# Editing a minibinder against phosphoglycerate kinase

Target, phosphoglycerate kinase: MSRVHMIRHGRPASTWGEADPDPGLDAVGAEQARAVARTLLALPEPERPSRVISSPLRRCRETAQPLADALGVAVEIDSRVGEIPTPAALNAQDRPGWLRQAFQGRWSDIRGDLDYAAWTREVAQGVASHPGAAVFSHFVALNAAVSAATGEEAVAAFRPDHVSVTTFDVVDGALILVDKGGEASTQVL

Starting binder: SEEEEEYFRRLERMIERLIELARRNDDDRFWAEAEKLKRFAIEGLGMSEEDAEEIIRIVLAVWVAQL

Here is the predicted structure of the unmutated complex.
Amino acid sequence: MSRVHMIRHGRPASTWGEADPDPGLDAVGAEQARAVARTLLALPEPERPSRVISSPLRRCRETAQPLADALGVAVEIDSRVGEIPTPAALNAQDRPGWLRQAFQGRWSDIRGDLDYAAWTREVAQGVASHPGAAVFSHFVALNAAVSAATGEEAVAAFRPDHVSVTTFDVVDGALILVDKGGEASTQVL
Amino acid sequence: SEEEEEYFRRLERMIERLIELARRNDDDRFWAEAEKLKRFAIEGLGMSEEDAEEIIRIVLAVWVAQL
């Protein structure tokens, strides 16, 4: 089995009136998690995941759980597919500005504690280490994996929607992009 | 007052719009609307810059949580 699916977490709970640094899913997100589990289980056998890997963050773990339950397996944690690391000295209130700046450019332009072009390869290596799995992750990490697989330099090159499924094959330890997941709709009204 | 209540309801609608833009990953519109909200809080509601920035920080935390 060479196939690996990378899934963006479902819709997180809104906490704008109450601080929660790691929110879980809201009711829409919980239904999204159940729906993507059914979609993945309906895949032809060679493409169907048999393992469940998640970012350590609650929204990813909760999105992963319905598939894991259906397969009778545990959700395995891999921090390599977690949220983009921010500089350690950056205050929480300054994170959004830092992320905004990152989204406007290329991986090599990001200034912080890491070489972020190298971080894309770390993410991809994490994903590639789990052939036959569904990997539940984040908007930025999905872009990182696609960038590593395709040579794309833009940080926000595509906008994976909640519970979208991006599919790779693993060939000689490298990710080969098979299909990008669906993107969030930008409605013109 | 009735006028003050209408301005506060407008602030609430602006916050709801920002949450929707964050959920759709519409970053360009999100940041543009956040700037409009900050200006409205100060100029329309008479908030201090510090209080307006606190509202903005909370909305931005919701945007980060979507990632």

All structures and binding outcomes here are computer predictions, not measurements.

## Mutant 1

Q: The edits are arginine 23 to threonine, valine 62 to isoleucine and tryptophan 63 to aspartate. Arg23 touches target Arg11 and forms a salt bridge with target Asp26, Val62 has no steady contact, and Trp63 lies against target Pro96, Leu99 and Phe103. Does this mutant outperform the starting binder, our initial template?

A: No, it is predicted to underperform badly, with no reliable placement on the target. Putting a charge against a hydrophobic patch is a plausible cause, though the edits cannot be separated.

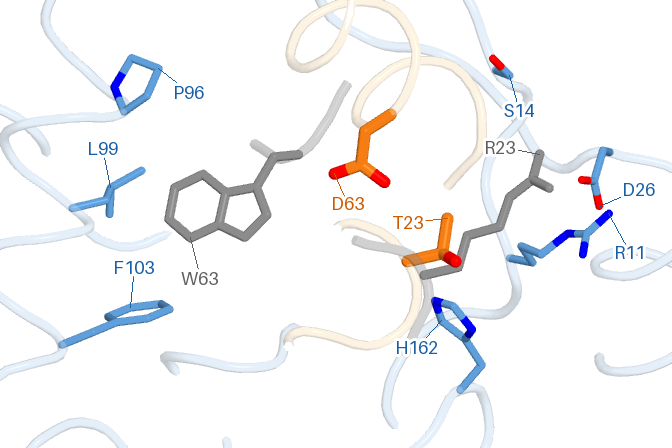
Arginine 23 to threonine and tryptophan 63 to aspartate on the template's pose (old side chains gray, new orange), with target Arg11, Asp26, Pro96, Leu99 and Phe103 (blue). These views use one predicted model apiece and draw its polar contacts as dashes; some don't hold up in repeat predictions, and the text doesn't count them.

## Mutant 2

Q: Binder Ile58, in helix 3, rests on target Trp16. Would you expect isoleucine 58 to lysine to destabilise the complex?

A: No, the complex is predicted to be stabilised, and this mutant becomes the template. Lys58 touches target Trp16 and Gly17. Its hydrocarbon stem may preserve packing while its charge suits a loop carrying target Glu18 and Asp20.

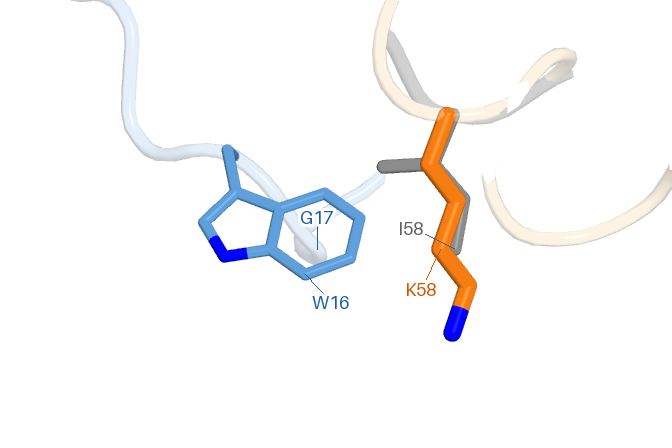
Isoleucine 58 to lysine, with target Trp16 and Gly17.

## Mutant 3

Q: Binder Gln66, in helix 3, touches target Pro12 and hydrogen-bonds to target His162, with backbone bonds to Arg8 and His9. Is the binder worse after glutamine 66 to asparagine?

A: No, predicted binding is about the same, and the template stays. The shorter amide keeps the bonds to target Arg8 and His162, which may suffice.

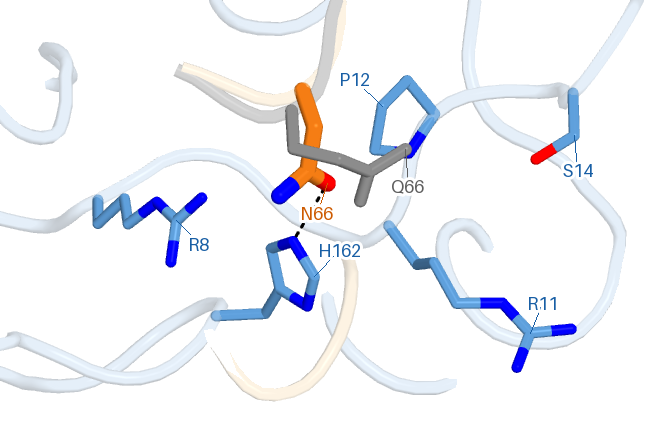
Glutamine 66 to asparagine, with target Arg8, Pro12 and His162.

## Mutant 4

Q: Binder Leu21 touches target Leu189, binder Asn25 engages target Arg8, Phe139 and Arg159, and binder Arg39 has no steady contact. What happens with leucine 21 to tyrosine, asparagine 25 to glycine and arginine 39 to proline?

A: Predicted binding is roughly unchanged, so the template stays. Tyr21 and Pro39 make no lasting contact, and Gly25 only grazes the target. A new salt bridge from binder Glu35 to target Arg100 may offset the losses.

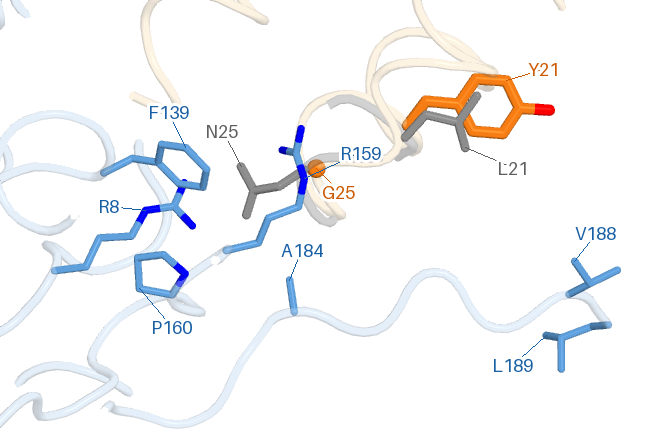
Asparagine 25 to glycine and leucine 21 to tyrosine, with target Arg8, Phe139, Arg159 and Leu189.

## Mutant 5

Q: Binder Arg17, in helix 1, just brushes target Leu189. Does arginine 17 to aspartate outperform the template?

A: No, it is predicted to underperform. Asp17 has no steady partner, and binder Val62 loses target Trp16. The charge reversal may act indirectly; the contacts do not show how.

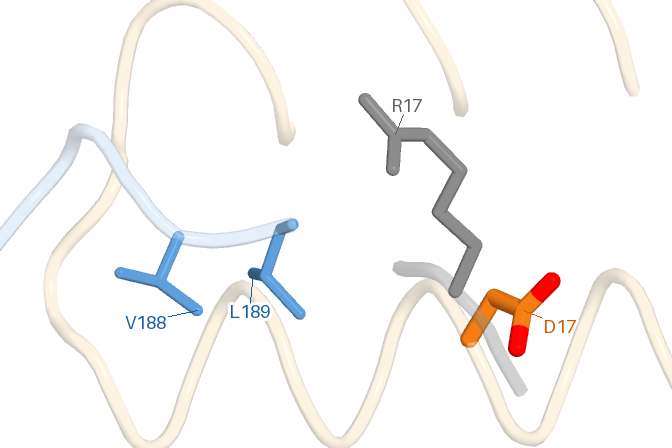
Arginine 17 to aspartate, with target Val188 and Leu189.

## Mutant 6

Q: The edits are aspartate 26 to asparagine, lysine 58 to leucine and leucine 67 to histidine. Binder Asp26 grazes target Thr186, and Lys58 touches target Trp16 and Gly17. The terminal Leu67 nestles against target Leu99, Phe103 and Phe139, with backbone bonds to His9 and Phe139. Would you expect a less stable complex?

A: Yes, it is predicted to be greatly destabilised, and no dependable pose emerges. Polar histidine may suit Leu67's hydrophobic surroundings poorly, but the other edits could also contribute.

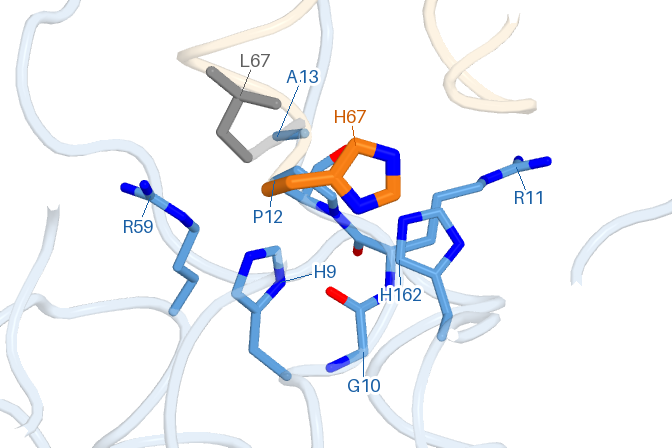
Leucine 67 to histidine on the template's pose, with target His9, Pro12, Arg59 and His162.

## Mutant 7

Q: Binder Glu20 touches target Leu189, binder Val59 brushes target Trp16, and binder Leu67 meets target Leu99, Phe103 and Phe139. Is the binder worse after glutamate 20 to alanine, valine 59 to threonine and leucine 67 to tyrosine?

A: Yes, it is predicted to bind worse. Ala20 loses contact, while Thr59 hydrogen-bonds to target Trp16. Tyr67 keeps its hydrophobic neighbours but loses the backbone bond to target Phe139, and binder Val64 leaves target Leu99. The ring may be too bulky, though its effect is not isolated.

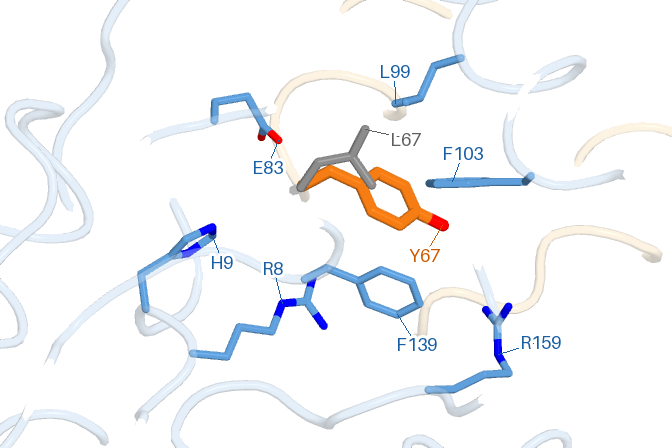
Leucine 67 to tyrosine, with target His9, Leu99, Phe103 and Phe139.

## Mutant 8

Q: Binder Ala65, in helix 3, scarcely reaches target His9, Pro12, Pro23 and Arg59. What happens with alanine 65 to histidine?

A: Predicted binding hardly changes, and the template stays. His65 leans on target Pro23 and makes a backbone bond to target Arg59, apparently adding little.

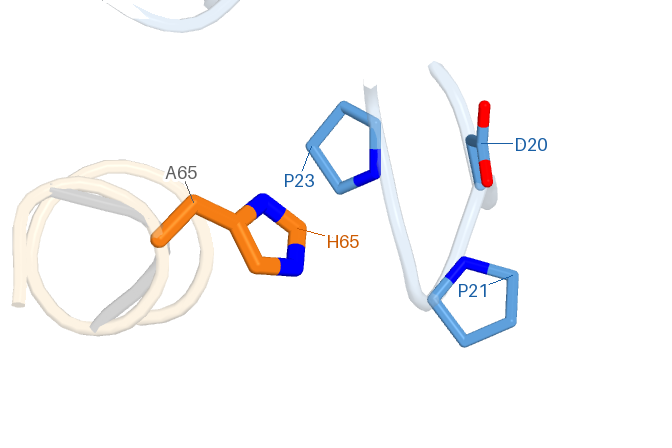
Alanine 65 to histidine, with target Asp20, Pro21 and Pro23.

## Mutant 9

Q: Binder Arg17 grazes target Leu189, binder Arg23 sits against the like-charged target Arg11, and binder Leu60 touches target Pro96. Does combining arginine 17 to isoleucine, arginine 23 to glutamate and leucine 60 to phenylalanine beat the template?

A: No, it is predicted to fall far short. Ile17 and Phe60 keep the old contacts, but Glu23 only brushes target Arg11 and His162, forming no salt bridge. Binder Asn25, Trp31 and Lys58 lose contacts, suggesting a disturbance that outweighs any relief of charge repulsion.

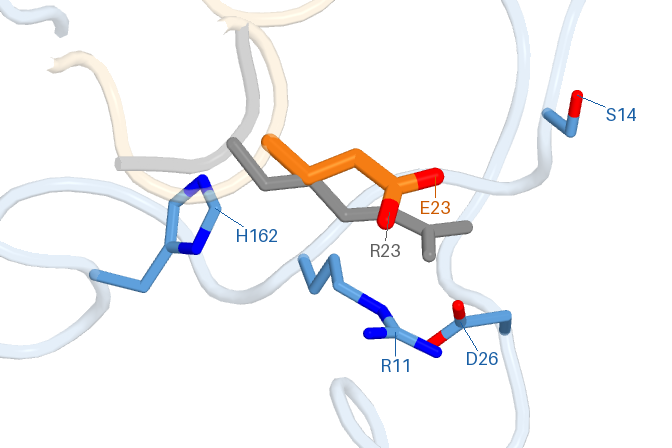
Arginine 23 to glutamate, with target Arg11, Asp26 and His162.

## Mutant 10

Q: In binder helix 3, Arg57 touches target Gln93, Ala61 has no steady contact, and Ala65 only skims the surface around target Pro23. Would you expect arginine 57 to phenylalanine, alanine 61 to methionine and alanine 65 to lysine to destabilise the complex?

A: No, the modelled complex is stabilised, and all three edits join Lys58 in the template. Phe57 covers target Ala92, Gln93 and Pro96, and Met61 also meets Pro96. Lys65 lies along target Ser14 and Pro23 and hydrogen-bonds to the backbone of target Glu18 and Asp20. Both hydrophobic packing and polar reach may help, but no single edit can be credited.

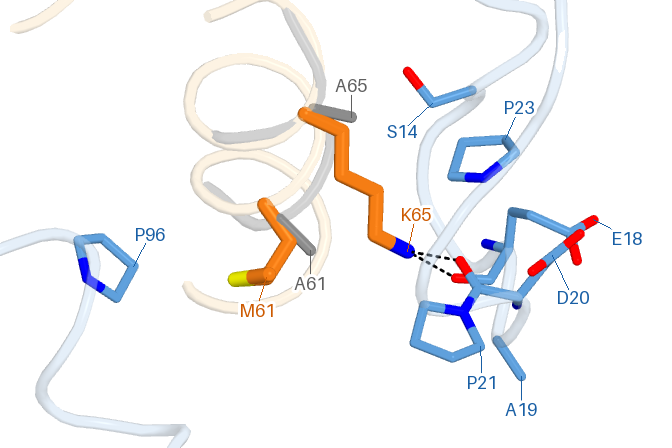
Alanine 65 to lysine and alanine 61 to methionine, with target Ser14, Glu18, Asp20, Pro23 and Pro96.

## Mutant 11

Q: Binder Trp31, in helix 2, rests against target Pro96 and Arg100. Is the binder worse after tryptophan 31 to glutamate?

A: Yes, predicted binding is far worse. Glu31 forms a salt bridge with target Arg100 but abandons Pro96, while binder Asn25 and Lys65 lose hydrogen bonds. A charge pair seems a poor substitute for the broad aromatic ring.

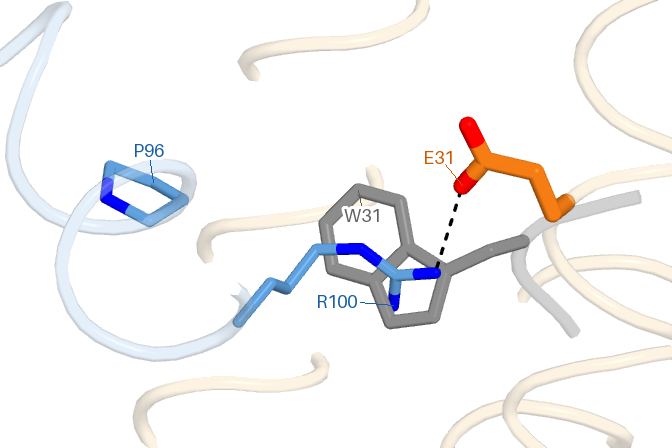
Tryptophan 31 to glutamate, with target Pro96 and Arg100.

## Mutant 12

Q: Binder Leu60, in helix 3, touches target Pro96. What happens with leucine 60 to phenylalanine alone?

A: Predicted binding gets weaker. Phe60 still touches target Pro96, so the contacts do not explain the drop. The rigid ring may fit less well, which could also have hurt mutant 9.

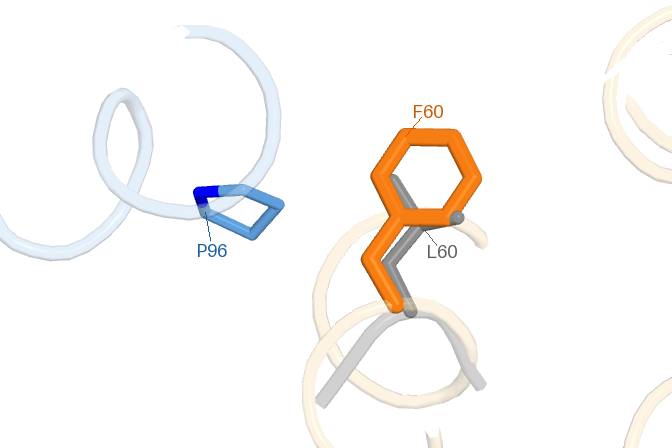
Leucine 60 to phenylalanine, with target Pro96.

## Mutant 13

Q: Asn25, in a binder loop, touches target Phe139 and Arg159 and hydrogen-bonds to target Arg8 and the Pro160 backbone. Does asparagine 25 to aspartate outperform the template?

A: No, it is predicted to do much worse. Asp25 gains a salt bridge to target Arg159, while binder Asp27 switches from that arginine to target Arg100. Since glycine is tolerated in mutant 4, albeit alongside other edits, the added charge may matter more than the lost amide.

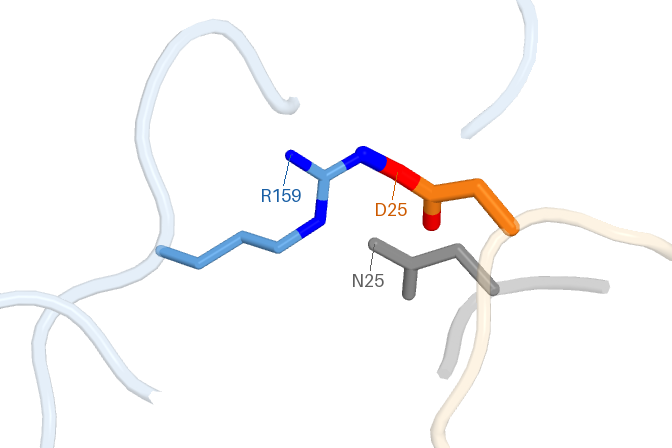
Asparagine 25 to aspartate, with target Arg159 and the template laid onto the mutant's pose.

## Mutant 14

Q: Binder Arg29, in helix 2, hydrogen-bonds to the backbone of target Gln187. Would you expect arginine 29 to valine to destabilise the complex?

A: Yes, a large destabilisation is predicted. Val29 makes no steady contact, and binder Asn25 loses target Arg8 and Phe139. The long arginine may be a tether that positions the neighbouring binder loop.

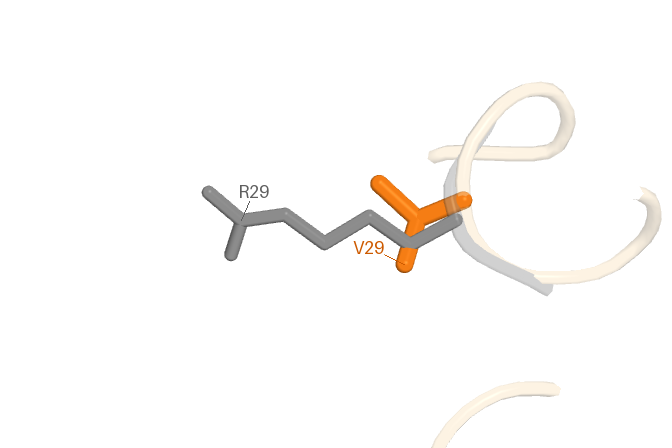
Arginine 29 to valine, with the template laid onto the mutant's pose.

## Mutant 15

Q: Binder Lys58 lies against target Trp16 and Gly17. Is the binder worse after lysine 58 to leucine alone?

A: Yes, it is predicted to bind far worse. Leu58 keeps both contacts, yet binder Asn25 and Lys65 lose hydrogen bonds. Lysine beats both isoleucine and leucine here, suggesting that its charge matters beyond packing, although no salt bridge appears.

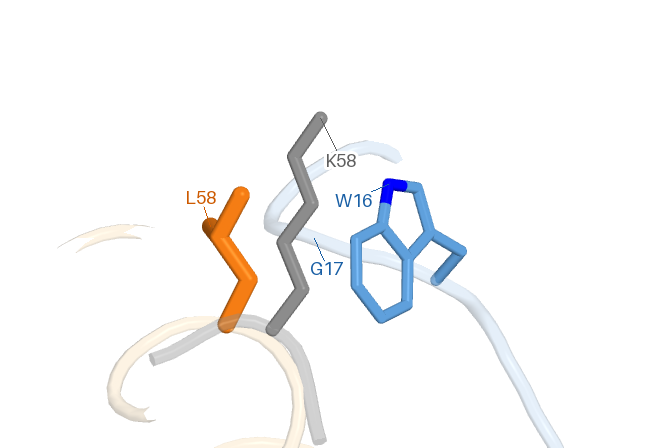
Lysine 58 to leucine, with target Trp16 and Gly17.

## What the target wants

The best design is mutant 10: SEEEEEYFRRLERMIERLIELARRNDDDRFWAEAEKLKRFAIEGLGMSEEDAEEIIFKVLMVWVKQL

It carries isoleucine 58 to lysine, arginine 57 to phenylalanine, alanine 61 to methionine and alanine 65 to lysine, and is predicted to bind far better than the start.

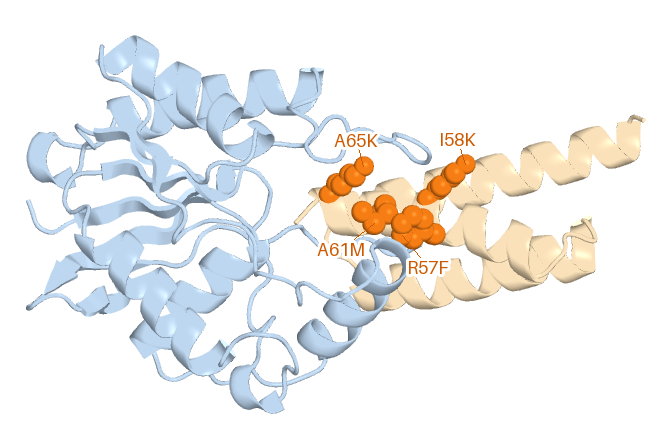
The final complex, with the target pale blue, the binder pale orange and the changed side chains as orange spheres.

The predictions favor a hydrophobic face along binder helix 3 and its tail. Phe57, Leu60, Met61 and Val64 gather at target Pro96, joined by binder Trp31, while binder Trp63 and Leu67 cover target Leu99 and Phe103. Facing the target loop from Ser14 to Pro23, they favor long, positive side chains: lysine at 58 and, on less direct evidence, at 65. They also favor a neutral Asn25, with binder Asp27 paired to target Arg159 and binder Arg29 reaching the backbone of target Gln187.

They disfavor acidic residues at binder positions 17, 25 and 31, valine at 29, aliphatic residues at 58 and phenylalanine at 60. Aspartate at 63, histidine or tyrosine at 67 and replacements for Arg23 are also suspect, though tested only alongside other edits.